The target was an ApeI dehydratase-like domain-containing protein.

Target sequence: MNPAAHATVLRIAANHPSLPGHFPGQPIVPGVVLIDCVLQEAERWLQRPVHVLALPNAKFTAPLLPDQAAELQLKLDADELRFTLSRDGAALAQGLFRIAPMGNAAA

Starting nanobody, numbered sequentially along the chain: QVQLVESGGGLVRTGGSLRLSCAASGSISIILETKWYRQAPGLQREWIATIRKFWPPDYASSVEGRFTGSRENEETVYLYLNNLEPEDTAVYYCEVYDLVSRKNYWGQGTQVTVSS

Here is the predicted structure of the unmutated complex.
Amino acid sequence: MNPAAHATVLRIAANHPSLPGHFPGQPIVPGVVLIDCVLQEAERWLQRPVHVLALPNAKFTAPLLPDQAAELQLKLDADELRFTLSRDGAALAQGLFRIAPMGNAAA
Amino acid sequence: QVQLVESGGGLVRTGGSLRLSCAASGSISIILETKWYRQAPGLQREWIATIRKFWPPDYASSVEGRFTGSRENEETVYLYLNNLEPEDTAVYYCEVYDLVSRKNYWGQGTQVTVSS
């Protein structure tokens, strides 16, 4: 069964390769790192590469610190991949990617 | 693919100001942060600023308070260089990670020269 929605826990380790040198006194996960991790979880869920065509909507309402756990919810509807990230019931981020259609046609 | 071009460099006297720009063009791109670096002759490249779409900017201590970055739009970021000193003389570069291509891009650099 390959459901249209997926929930998992996202945690970005303090030793993540993209974190060194960011905010020495306030180590906040950069938005680009967070988004890349969301896409990696989507690829893992869908068991295929995810090719992003657009990010028409995104909102970041609170920071995520390294090693903090957050609940990631993903929903795929046609070529629209939605994500919601929350922690302790509070919203951290949400957005919508447009992605290339699933396919092995070119491969 | 993304093309990244810096501009706005030049020759300025000590205490002067410049506005650098980092402009992305070409294929569709999704850029959430732009990093600025500089490299003086014979020295290693130095990170100086990160300008972000959703979070506050970050600056190296060597430029904090003198340099200020801003996003103009989805494609262009500015870096305002104020109270320039001769030690700010360098080639200034911008770098982005594009989520569409999943690749890093660098500009060719823009020269800033600060005279005494």

All structures and binding outcomes were predicted from computer models of the interface, and none was measured.

The first variant carried Phe54Leu, Pro56Ala and Asp58Gln in CDR2 and Tyr97Thr in CDR3. Phe54 had rested against target Ala58 and Phe60, and Asp58 against target Phe23, while Pro56 had no consistent partner. Tyr97 had touched target Val32 and hydrogen-bonded to target Asp36. The edits were predicted to destabilize the complex severely. No reliable binding arrangement emerged, perhaps because two aromatic rings had been removed at once. The starting design remained the template, the best design so far and the basis for further edits.

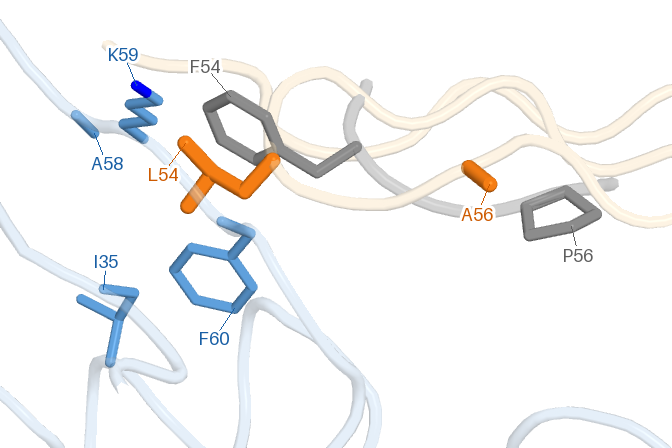
Phe54Leu and Pro56Ala near target Ile35, Ala58, Lys59 and Phe60, with old side chains gray, new ones orange and target residues blue. The close-ups each come from a single predicted structure, whose polar contacts are dashed; the text follows the consensus of the predictions, so the two can differ.

The next variant paired Ser29Val in CDR1 with Phe54Trp. Ser29 had made no lasting contact, whereas Phe54 lay against target Ala58 and Phe60, both in a strand. In the model, the pair likely favored complex formation. Val29 stayed free of the target, but Trp54 kept both partners and added target Leu55 as the binder shifted, and Tyr97 settled against target Asp36. The larger ring plausibly covered more hydrophobic surface, although neither edit was tested alone. This variant became the template.

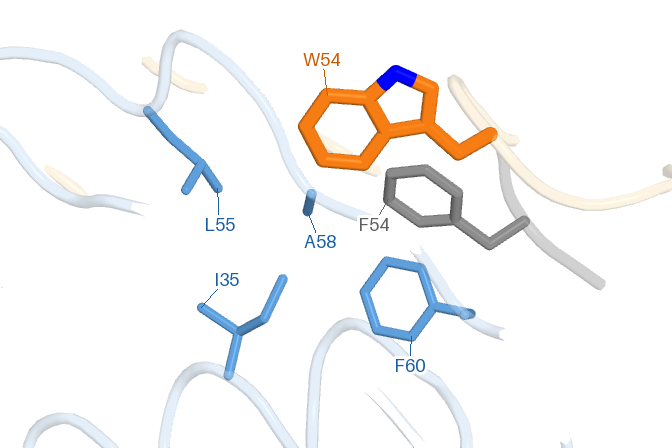
Phe54Trp beside target Ile35, Leu55, Ala58 and Phe60.

Ile30Val and Trp54Thr altered a CDR1 residue touching target Ala54 and the ring spanning target Leu55, Ala58 and Phe60. The computed verdict was detrimental. Val30 touched target Ala54 and Leu55, and binder Tyr97 and Leu99 gained target Val32 and Leu39, respectively. Thr54 retained target Ala58 and Phe60, but both it and binder Leu32 lost target Leu55. The new contacts may not have made up for the missing ring, and the template was kept.

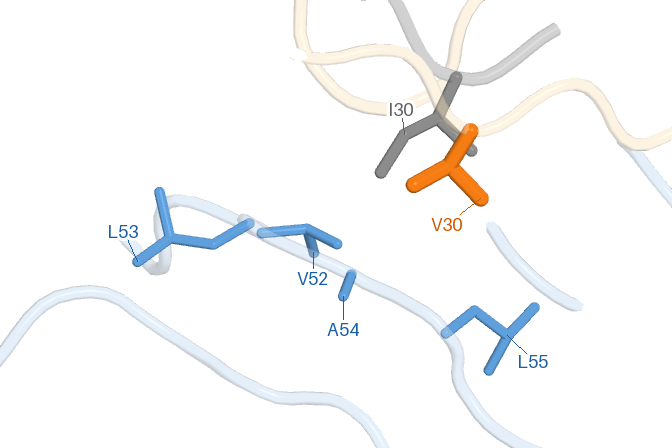
Ile30Val beside target Val52, Leu53, Ala54 and Leu55.

Trp54Asn changed the same ring, this time together with Arg102Gln in CDR3. Arg102 had formed salt bridges with Asp36 and Glu43 on a target helix and leaned on Leu39 between them. The predicted outcome was a greatly destabilized complex, in which the binder could not be placed with confidence. Neutral amides can reproduce neither a broad hydrophobic face nor a salt bridge, so either loss could have been responsible. Both edits were dropped.

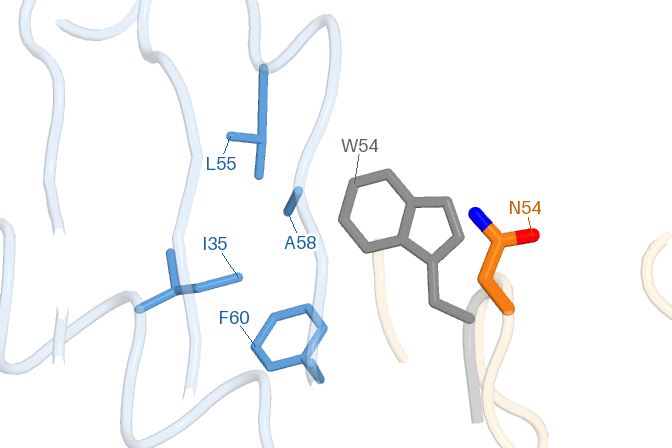
Trp54Asn, overlaid on the template's pose, with target Ile35, Leu55, Ala58 and Phe60.

Another variant combined Glu33Ile in CDR1 with Tyr97Lys. Glu33 had touched target Val32, and Tyr97 had lain against target Asp36 and hydrogen-bonded to it. The combination was expected to strongly disfavor complex formation, and it was not retained. No dependable pose was found. Lysine might in principle have paired with the aspartate, but complementary charge was apparently not enough with the tyrosine ring and Glu33 both gone.

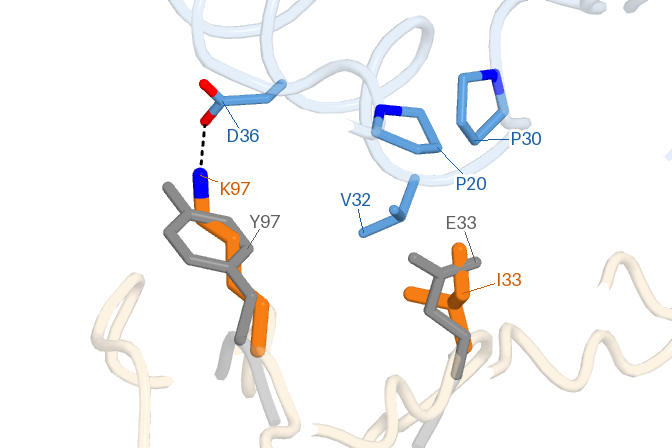
Tyr97Lys and Glu33Ile with target Pro20, Pro30, Val32 and Asp36.

Leu32Asn, Thr50Pro, Trp55Leu and Leu99Asn touched all three binding loops. Leu32 had contacted target Val32, Ile35 and Leu55, Trp55 target Gly31 and Phe60, and Leu99 target Ile35. Thr50 had no regular partner. The modelled verdict was highly detrimental, and the template stood. The new contacts could not be resolved. Polar groups around target Ile35, the smaller side chain at binder position 55 and a proline constraining CDR2 were all possible causes.

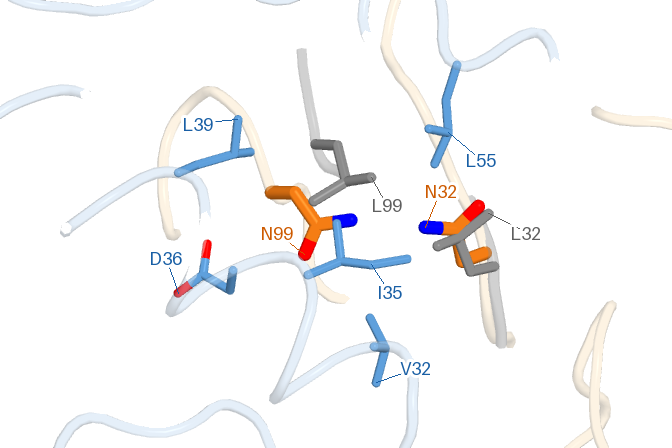
Leu99Asn and Leu32Asn, overlaid on the template's pose, with target Val32, Ile35, Asp36, Leu39 and Leu55.

Leu32Glu, Glu33Trp, Tyr97Leu and Asn104Phe came next. Leu32 and Glu33 had shared target Val32, with Leu32 also reaching target Ile35 and Leu55. Tyr97 had engaged target Asp36, and Asn104 had made no persistent contact. The set was computed to destabilize the complex sharply and was discarded. It gave no trustworthy pose. A carboxylate is costly to bury among hydrophobic side chains, and leucine cannot supply tyrosine's hydrogen bond, so both may have contributed.

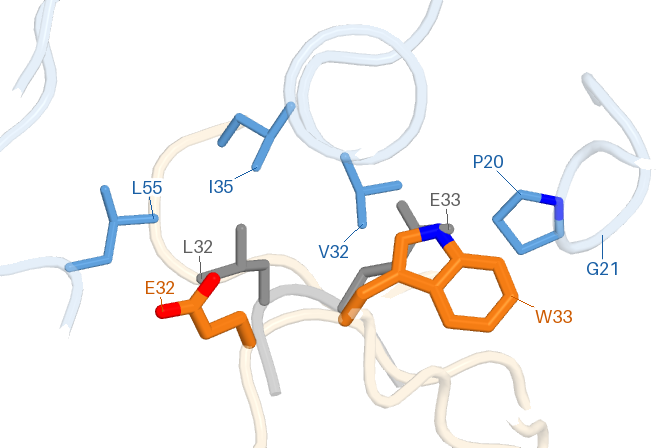
Glu33Trp and Leu32Glu, overlaid on the template's pose, with target Pro20, Gly21, Val32, Ile35 and Leu55.

Tyr97Gln and Leu99Phe edited two CDR3 residues that had met the target helix at Asp36 and Ile35, respectively. By prediction, they likely disfavored complex formation by a wide margin, and neither was kept. The binder's placement became uncertain. Glutamine can hydrogen-bond but lacks tyrosine's rigid reach, and phenylalanine is bulkier than leucine, which suggested that shape mattered as well as chemical class.

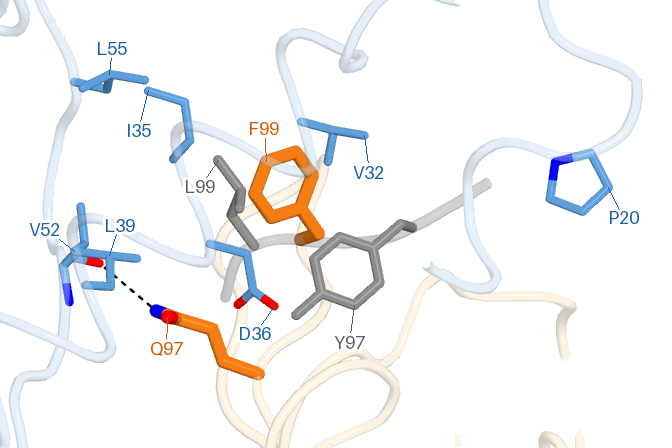
Leu99Phe and Tyr97Gln with target residues including Val32, Ile35, Asp36 and Leu39.

Glu33Gly, Trp54Ala, Asp58Thr and Asn104Met were made together. Glu33 had contacted target Val32, and Trp54 target Leu55, Ala58 and Phe60. Asp58 had only grazed target Gln26, and Asn104 had no steady partner. The variant was computed to be very detrimental and was set aside. No clear interface formed, possibly because glycine and alanine removed most of the contact surface at two separate sites.

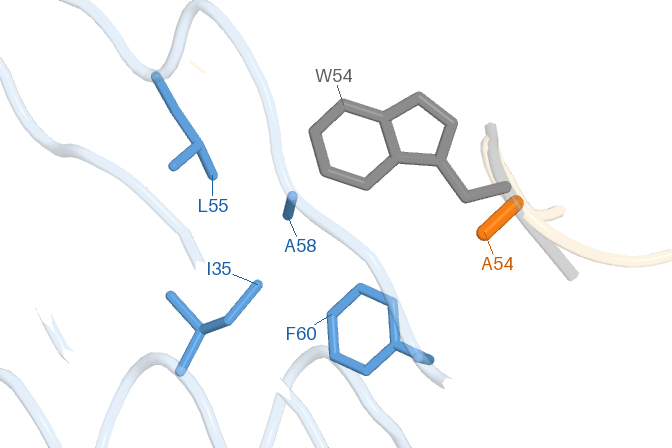
Trp54Ala, overlaid on the template's pose, with target Ile35, Leu55, Ala58 and Phe60.

Leu99Val and Arg102Met replaced the leucine on target Ile35 and the arginine spanning target Asp36, Leu39 and Glu43. The expected outcome was a far less stable complex, so the template was unchanged. The model gave no convincing pose. Methionine resembles the aliphatic stem of arginine but lacks the charge that probably mattered beside two acids, and the shorter valine may have added to the loss.

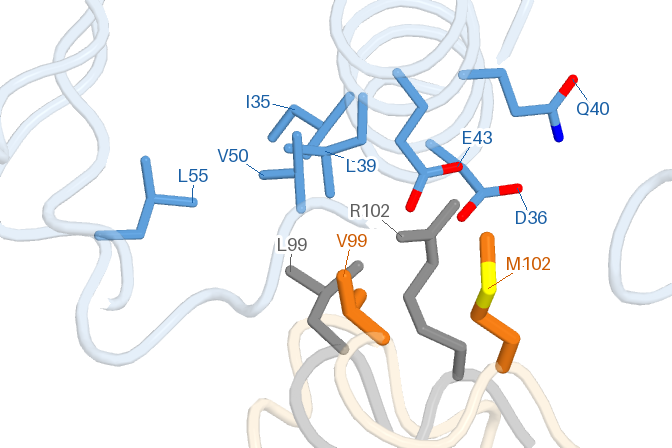
Arg102Met and Leu99Val, overlaid on the template's pose, with target residues including Ile35, Asp36, Leu39 and Glu43.

Trp54Gln and Asp58Gly were confined to CDR2, where Trp54 had covered target Leu55, Ala58 and Phe60 and Asp58 had brushed target Gln26. The pair was predicted to weigh heavily against complex formation and was not adopted. No pose could be assigned reliably. Because Asp58 had touched so little, loss of the ring was the simpler explanation, although glycine might also have loosened the loop.

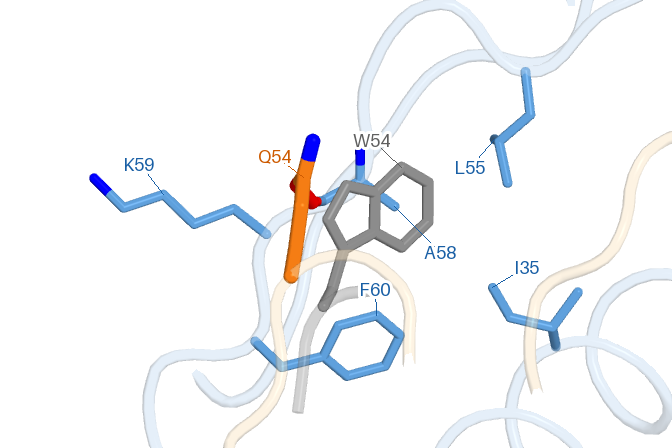
Trp54Gln beside target Ile35, Leu55, Ala58, Lys59 and Phe60.

Trp54Phe was then combined with Ser101Thr in CDR3. Trp54 had lain on target Leu55, Ala58 and Phe60, while Ser101 had no consistent contact. The predicted verdict was beneficial. Phe54 held target Ala58 and Phe60 but gave up Leu55, and Thr101 gained no partner, so the contacts did not explain the improvement. The result cautioned against crediting the earlier gain to tryptophan alone. The new template carried Val29, Phe54 and Thr101.

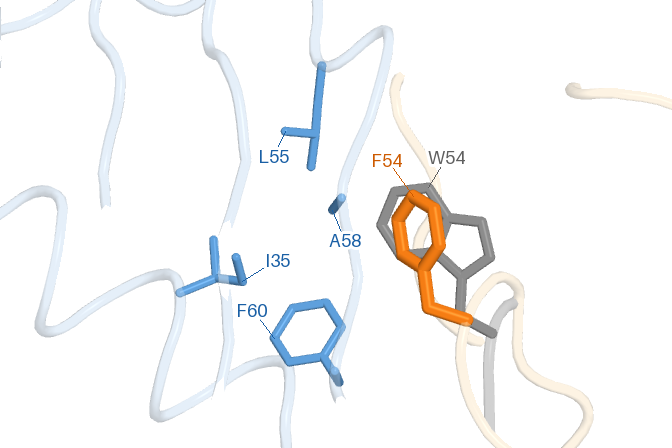
Trp54Phe beside target Ile35, Leu55, Ala58 and Phe60.

Glu33Arg and Arg102Ser in effect moved an arginine from CDR3 to CDR1. Glu33 had touched target Val32, and Arg102 had bridged target Asp36 and Glu43 across Leu39. The edits were modelled as strongly destabilizing and were dropped. The binder took a different pose, in which Arg33 formed both salt bridges, contacted target Leu39 and hydrogen-bonded to the backbone of target Asp36. Ser102 scarcely reached target Leu53 and Leu55. The acidic patch seemed to attract the relocated arginine at the expense of the overall fit.

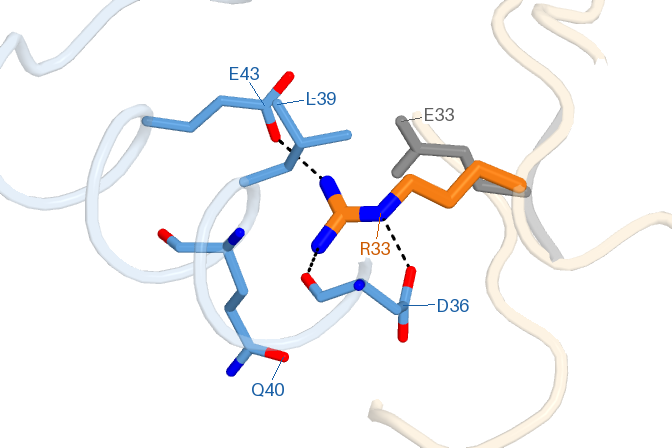
Glu33Arg, with the old binder overlaid on the new pose, beside target Asp36, Leu39, Gln40 and Glu43.

Leu32Thr and Arg102Tyr replaced the leucine against target Val32 and Ile35 and the arginine against target Asp36, Leu39 and Glu43. In the calculation, they likely disfavored complex formation to a large degree, and the template stayed. No well-defined pose remained. Threonine offers less nonpolar surface than leucine and tyrosine offers no positive charge, so both contacts with the helix may have suffered.

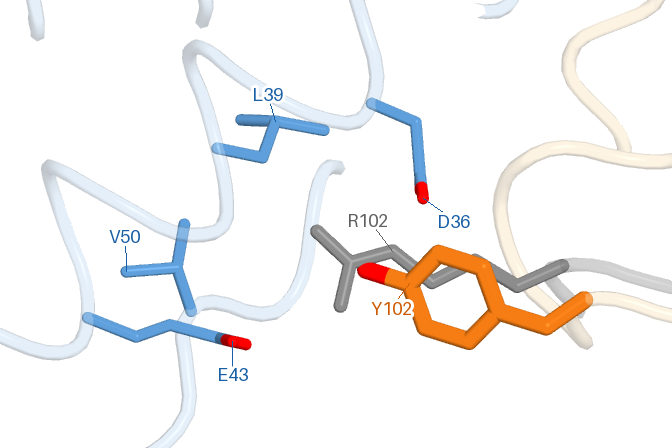
Arg102Tyr, overlaid on the template's pose, with target Asp36, Leu39, Glu43 and Val50.

A further variant carried Leu32Lys, Glu33Tyr, Phe54Asn and Arg102Gln. Between them, Leu32 and Glu33 had covered target Val32 and Ile35. Phe54 had met target Ala58 and Phe60, and Arg102 target Asp36, Leu39 and Glu43. The computed verdict was severely detrimental, and no edit was kept. The binder found no credible placement, presumably because two hydrophobic contacts and the charge pairing were disturbed together.

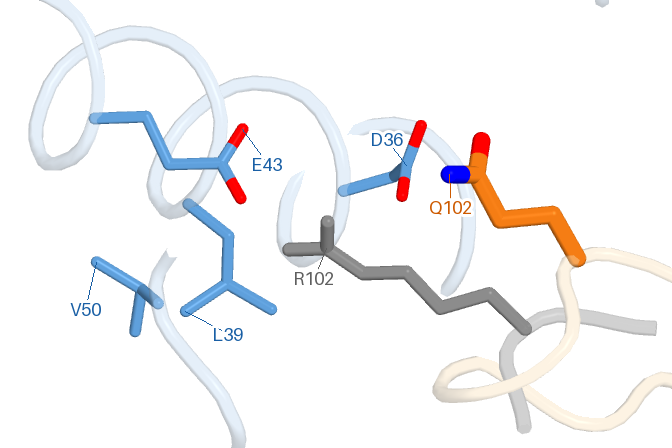
Arg102Gln, overlaid on the template's pose, with target Asp36, Leu39, Glu43 and Val50.

Ile28Thr, Arg52Glu, Phe54Trp and Val100Leu were spread over the three loops. Ile28 had skimmed target Leu53, and Val100 target Val52. Arg52 had no stable partner, and Phe54 had rested on target Ala58 and Phe60. The edits were predicted to stabilize the complex, and all four were carried forward. Glu52 met target Pro30 and hydrogen-bonded to the backbone of target Gly31. Trp54 contacted target Gly31, Ile35, Leu55, Ala58 and Phe60 and hydrogen-bonded to the Ala58 backbone. Leu100 lay against target Val52 and Leu53, while Thr28 made no lasting contact. Binder Trp55 exchanged target Gly31 for Ile28, Ala62 and Pro63, and binder Leu99 left target Ile35. Wider hydrophobic coverage and the backbone hydrogen bonds plausibly produced the gain, but no single edit could be credited.

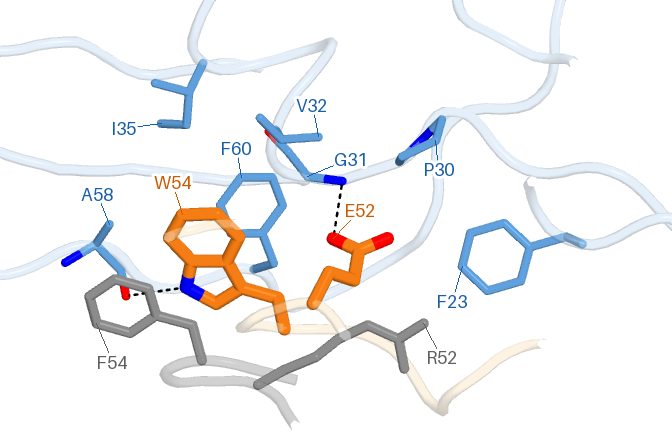
Phe54Trp and Arg52Glu with target residues including Pro30, Gly31, Ile35, Ala58 and Phe60.

This variant was the best overall, differing from the start by Ile28Thr, Ser29Val, Arg52Glu, Phe54Trp, Val100Leu and Ser101Thr. Its predicted binding was far better than that of the starting nanobody, although its interface was modelled with only moderate confidence.

Final sequence: QVQLVESGGGLVRTGGSLRLSCAASGSTVIILETKWYRQAPGLQREWIATIEKWWPPDYASSVEGRFTGSRENEETVYLYLNNLEPEDTAVYYCEVYDLLTRKNYWGQGTQVTVSS

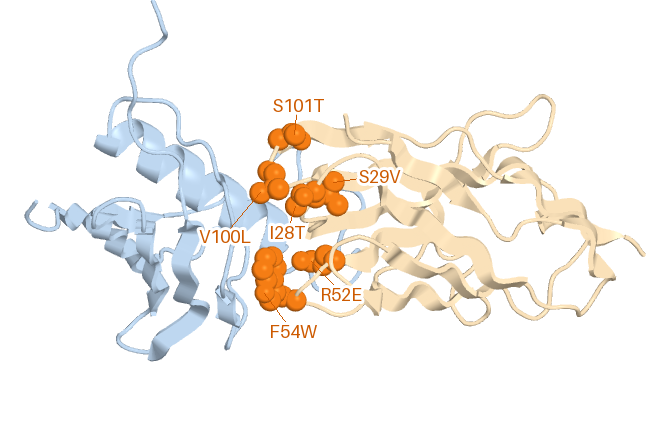
The whole final complex, with the target pale blue, the binder pale orange and side chains that differ from the start as orange spheres.

Taken together, the predictions favored a broad hydrophobic interface supported by specific polar contacts. Around target Ala58 and Phe60, they favored an aromatic residue at binder position 54, either Phe or Trp, next to Trp55. Binder Leu32 suited target Val32 and Ile35, and leucines at binder positions 99 and 100 suited the patch around target Val52, Leu53 and Leu55. Target Asp36 and Glu43 called for an arginine delivered from binder position 102. Every template also kept Glu33 and Tyr97 near the target helix, and the best added backbone hydrogen bonds from Glu52 and Trp54.

The predictions disfavored variants with a nonaromatic residue at binder position 54, a polar or charged one at 32, a neutral one at 102, or any tested replacement of Glu33, Tyr97 or Leu99. Because every variant carried several edits, these preferences were inferred from recurring patterns rather than from isolated changes.